# Fitting a minibinder to a thioredoxin-like domain

A surface that mixes oily, aromatic and charged side chains poses a chemical problem: a binder must cover the nonpolar parts without leaving polar groups stripped of water and unpartnered. Here that surface belonged to a thioredoxin-like fold domain-containing protein from Gammaproteobacteria, and the binder had 66 residues. All structures and outcomes were computed, by predicting each complex and assessing its interface, and none was measured.

Target sequence: MLEYVASKSYKNTTLSNYIEAQQNASQAYTFIDHASLQVASNFQEFDQPVAILFEDKDCTACEDFHQNLINRADVKAELDKYLFVRFDAYSDQKIIGFDGKLTSPRQMVKDYDLNYRPGILLFDEGENITKIDGKLYSFHFNTVLKYVRGKHYQYYPKFSTYLRARQAELLEKGVDINIVD

Starting binder: MDISSLSSEEIKALLRESKQYLMRLIDKTTDESDKMELKNLLISANDPDEYEDFREEQEEIKKKYQ

Each round edited the best design so far, called the parent, and was compared with it.

## The helical face around target Y137 and H140

Round 1 made M23->W/M36->W. Binder M23, in helix 1, had rested on target K135, while M36, in helix 2, lay against target H140, I177 and N178. The modelled interface deteriorated sharply, and the variant could not be placed reliably. Rigid indole rings may not have fitted where flexible methionines did, though either edit could have been responsible.

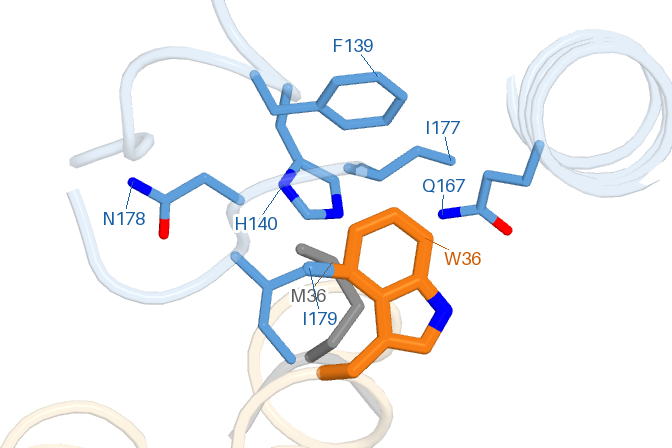
M36->W near target H140, I177 and N178, with the old side chain gray, the new one orange and target residues blue. Only one of the repeated predictions is pictured each time, with dashes for its possible hydrogen bonds; the discussion ignores those that don't recur across predictions.

Round 2 tried K39->H in helix 2, where the lysine had leaned on target Y137 and H140. The modelled interface improved greatly, and this design became the parent. H39 kept those neighbors and added target L136. The binder also shifted: R16 took over from K12 in pairing with target D113 and met N115, K19 approached the like-charged target K131, and I26 eased away from Y137. Shedding a positive charge beside nonpolar and aromatic groups plausibly helped, as may the new pose.

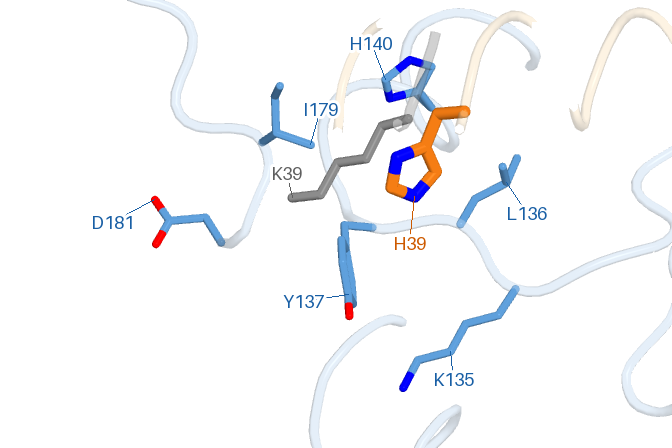
K39->H beside target L136, Y137 and H140.

Round 3 introduced I26->A/D27->F in helix 1. Both old residues had grazed target Y137, and D27 also brushed K135. The pair was predicted to be severely damaging, leaving no dependable pose. Such faint contacts did not explain the result.

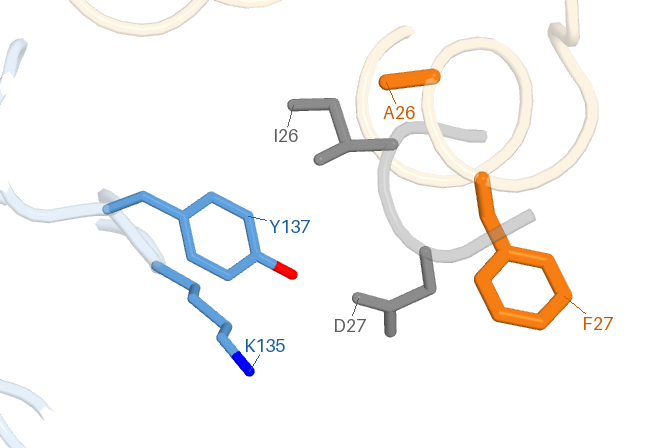
I26->A/D27->F near target K135 and Y137.

## The charged patches and the binder's loop

Round 4 combined R16->L/N46->S. Binder R16 had formed a salt bridge with target D113 and lain against N115; N46, in helix 2, had touched target K131 and hydrogen-bonded to its backbone. The modelled interface deteriorated badly, and docking became uncertain. Leucine cannot form a salt bridge and serine has less reach than asparagine, so either loss might have mattered.

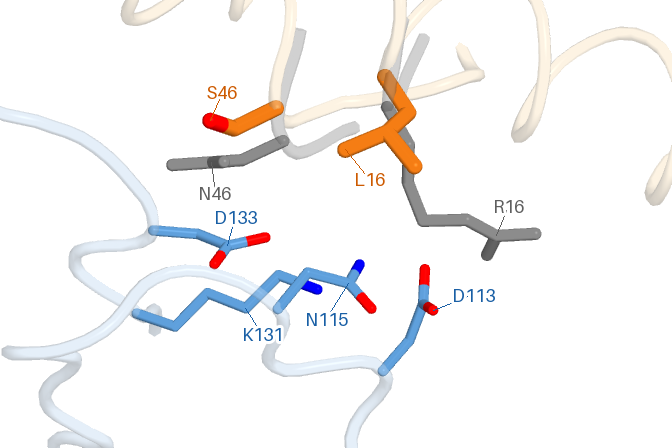
R16->L/N46->S with target D113, N115, K131 and D133.

In round 5, E50->R reversed the charge of a loop residue that had contacted target K158 and hydrogen-bonded to S160. The edit was predicted to be tolerated, with essentially no change, so the parent stayed. R50 remained against K158 and bonded to the backbone of target P157. Elsewhere, binder N40 traded hydrogen bonds to target H140 and Q167 for packing against S160 and L163, M36 left target I177, and K12 met D113. Gains and losses apparently balanced.

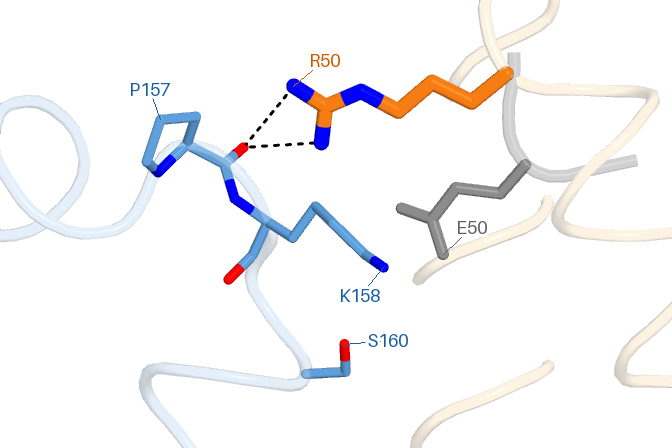
E50->R near target P157, K158 and S160.

Round 6 tested K19->R/L42->Q. Binder K19, in helix 1, had paired with target D133 close to K131, and L42, in helix 2, had covered target G134. The prediction was heavy damage, with no settled binding mode. Arginine kept the charge but changed its shape, while glutamine made a nonpolar contact polar; their effects could not be separated.

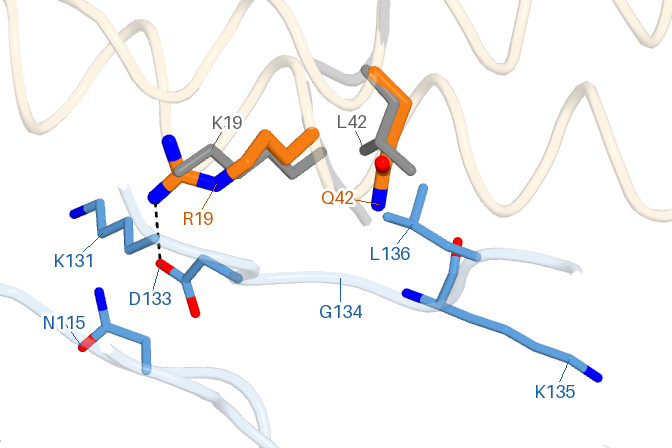
K19->R/L42->Q among target K131, D133 and G134.

Round 7 lengthened a loop side chain with D47->E, where the aspartate had only skimmed target K158. The modelled interface deteriorated steeply and lacked a trustworthy pose. The contacts offered no explanation for such sensitivity to one methylene.

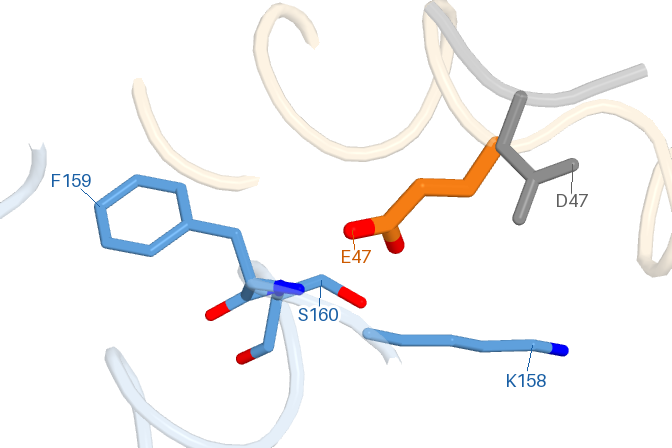
D47->E, overlaid on the parent's pose, near target K158, F159 and S160.

Round 8 applied R16->M alone to the arginine that met target D113 and N115. This was predicted to be highly damaging, and no reliable complex emerged. Methionine is long and flexible but neutral, which suggested that the charged tip mattered.

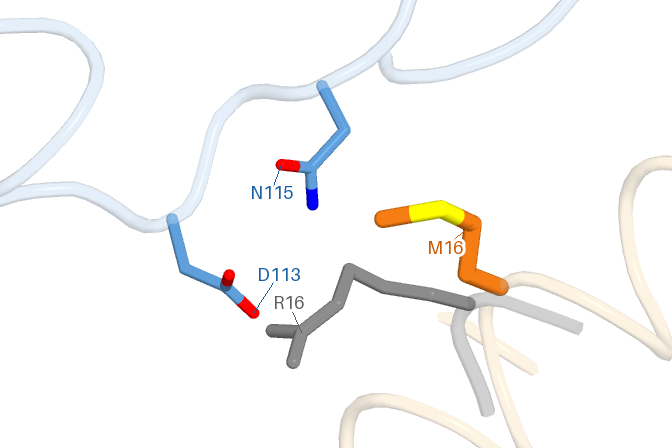
R16->M facing target D113 and N115.

Round 9 put a branched side chain opposite the same target residues with R16->I. The modelled interface again deteriorated drastically, its geometry unresolved. Leucine, methionine and isoleucine all lack the means to pair with D113, the likeliest common cause.

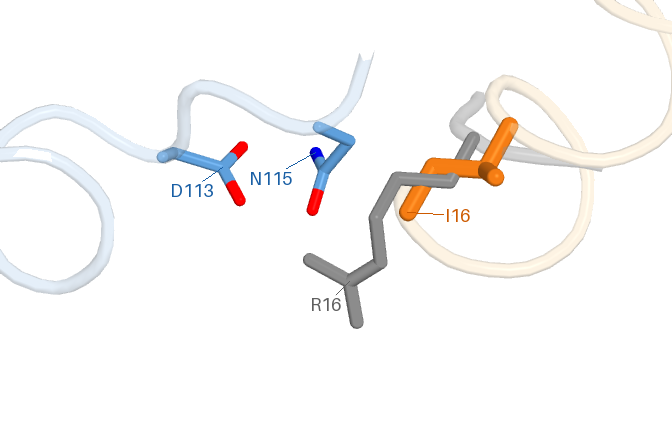
R16->I facing target D113 and N115.

## The nonpolar patch and its margins

Round 10 made I43->E in helix 2, where isoleucine had nestled against target L136, H140 and F159. The edit was predicted to be strongly damaging. E43 still reached L136 and F159 but lost H140, and binder M36 slipped off target I177. A carboxylate among these greasy side chains probably gave up water without gaining a partner.

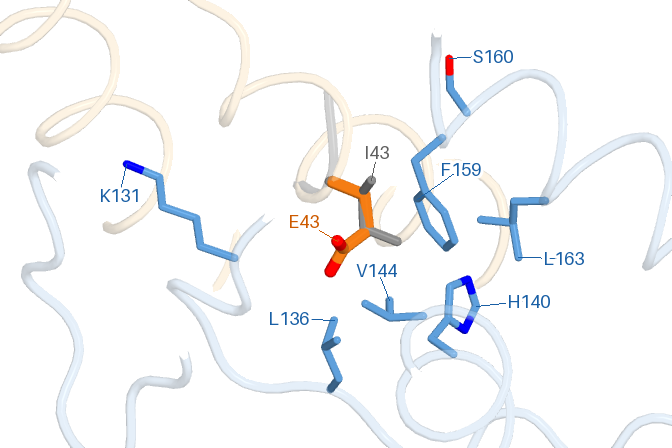
I43->E among target L136, H140 and F159.

Round 11 returned to the loop with D47->P, replacing the light touch on target K158. The modelled interface deteriorated markedly, with no credible placement. Since glutamate had fared similarly, aspartate may have supported the loop's own shape, although the contacts could not show this.

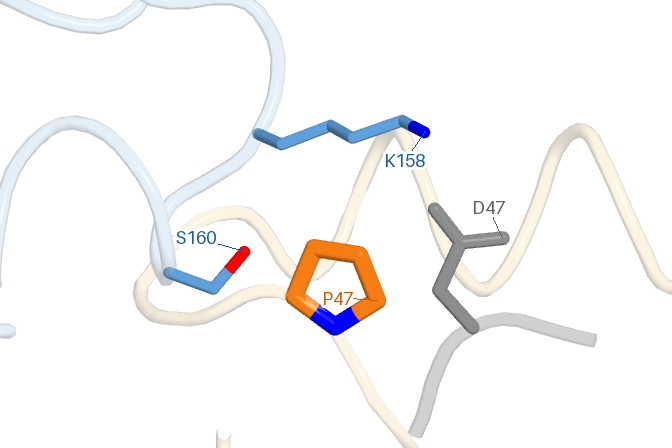
D47->P, overlaid on the parent's pose, near target K158 and S160.

Round 12 used I26->F to enlarge the residue that grazed target Y137. It was predicted to be very damaging, and the binder's position became doubtful. With the earlier alanine variant, this hinted at a need for isoleucine's size and shape, though alanine was never tested alone.

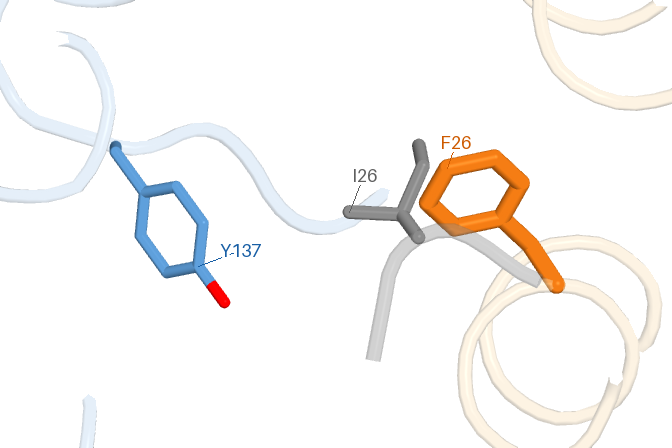
I26->F, overlaid on the parent's pose, beside target Y137.

## Helix 2 and the target's C-terminal tail

Round 13 paired K12->F/E32->L. Binder K12, in helix 1, had lain just within reach of target D113, and E32, in helix 2, had brushed target I177, I179 and V180. The modelled interface deteriorated severely and gave no firm pose. Both edits made peripheral charged positions oily, but the slight contacts left the cause unclear.

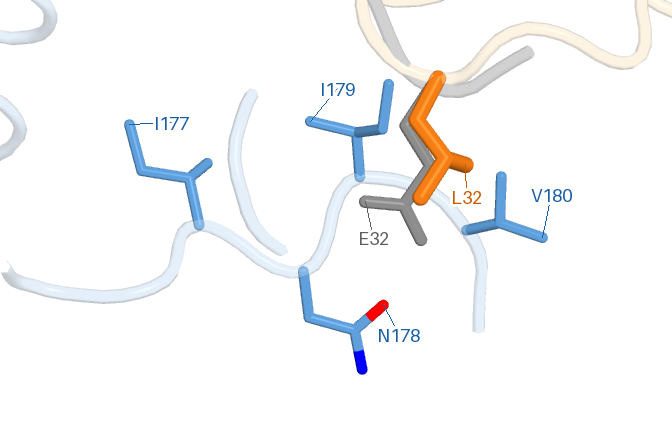
E32->L near target I177, I179 and V180.

Round 14 brought H39->E/S44->R to helix 2. Binder H39 had sat against target L136, Y137 and H140, while S44 had scarcely reached target S160. The pair was predicted to be highly advantageous and was carried forward as the new parent. E39 retained histidine's neighbors, added target I179, and hydrogen-bonded to H140 and the backbone of Y137. R44 lay against S160, binder I26 settled back onto Y137, and E32 bonded to the backbone of I179. Unlike E43, this glutamate found polar partners, which probably offset its loss of water. Neither edit was tested alone, so neither could take the credit.

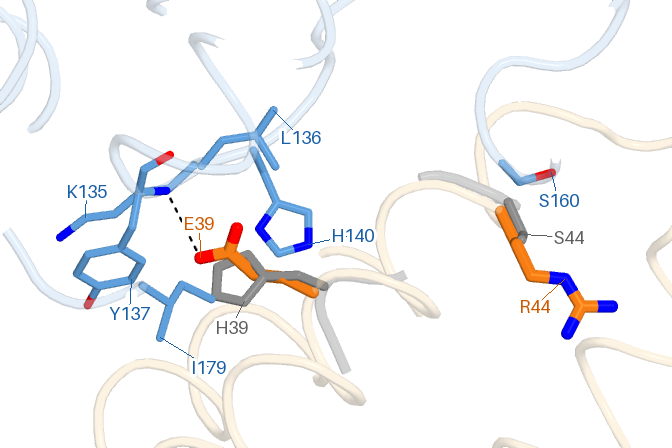
H39->E/S44->R with target L136, Y137, H140, S160 and I179.

## Polar contacts at the flanks

Round 15 made N46->D, altering the amide that had bonded to the backbone of target K131. The modelled interface deteriorated substantially. D46 lost that bond and sat near the like-charged target D133. Binder E50 also left target K158, while K19 moved away from K131 and bonded to the D133 backbone, and I43 reached S160. Aspartate's side chain cannot donate a hydrogen bond, and serine may have been too short, so asparagine seemed well matched here.

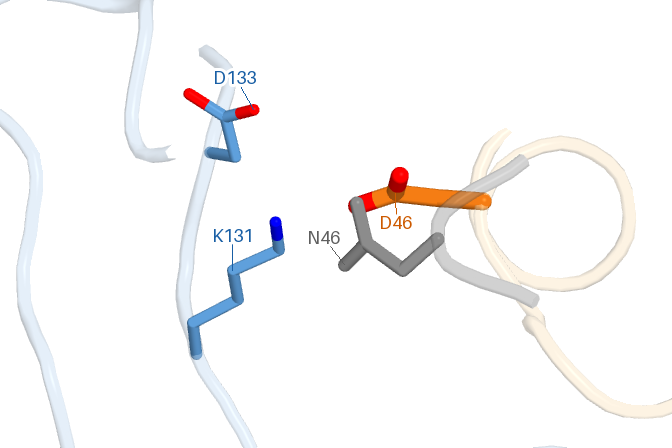
N46->D near target K131 and D133.

Round 16 tried K28->Q/E32->P. Binder K28, in helix 1, had no lasting target contact, whereas E32 had bonded to the backbone of target I179. The combination was predicted to be seriously damaging. Q28 likewise found no steady partner, P32 rested on target N178 without the bond, and binder E39 lost target L136. Proline, like leucine earlier, lacks a polar side chain, and it may also have disturbed the helix, but neither was tested alone.

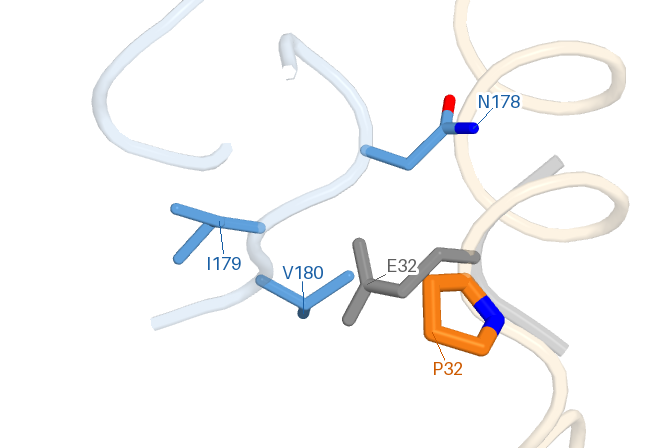
E32->P beside target N178, I179 and V180.

Round 17 tested K19->I on the lysine that paired with target D133 near K131. The modelled interface deteriorated profoundly, and no convincing pose remained. Losing the salt bridge probably outweighed any relief from repulsion. The arginine variant had kept the charge, so lysine's shape may also have counted, unless L42->Q caused that earlier decline.

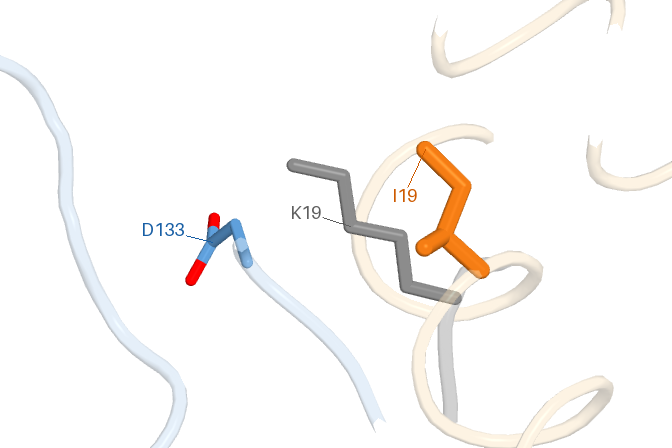
K19->I, overlaid on the parent's pose, near target D133.

## What this target asks of a binder

The best design came from round 14 and differed from the start by K39->E/S44->R. Its interface was confidently predicted and far better than the starting one.

Final binder: MDISSLSSEEIKALLRESKQYLMRLIDKTTDESDKMELENLLIRANDPDEYEDFREEQEEIKKKYQ

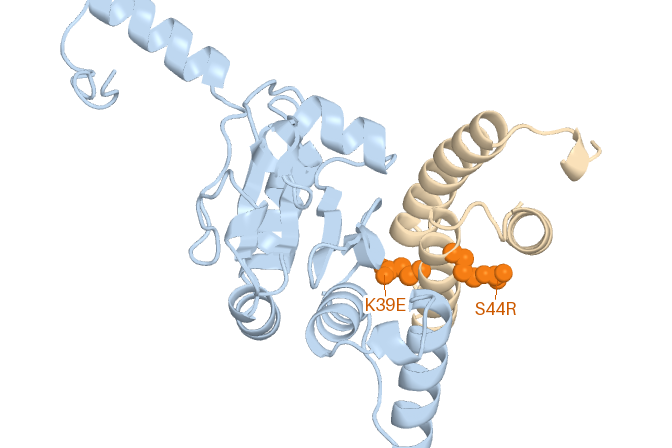
The final complex, with the target pale blue, the binder pale orange and side chains that differ from the start as orange spheres.

The predictions favored a nonpolar center at binder I43, against target L136, H140 and F159. Beside it, they favored E39, hydrogen-bonded to target H140 and the Y137 backbone, together with R44 on target S160. Binder M23, I26 and M36 supplied further packing, while N40 and E37 met target H140, Q167 and R164, though neither of those two was varied.

At the flanks, the models preferred positive R16 and K19 opposite target D113 and D133, a neutral amide at binder N46 for the K131 backbone, and probably glutamate at position 32 for the I179 backbone. Loop residue D47 was best left alone, whereas position 50 accepted either charge.

The predictions argued against oily replacements for the salt-bridging residues, acids at binder positions 43 and 46, and added aromatic bulk at position 26 or at 23 and 36 together.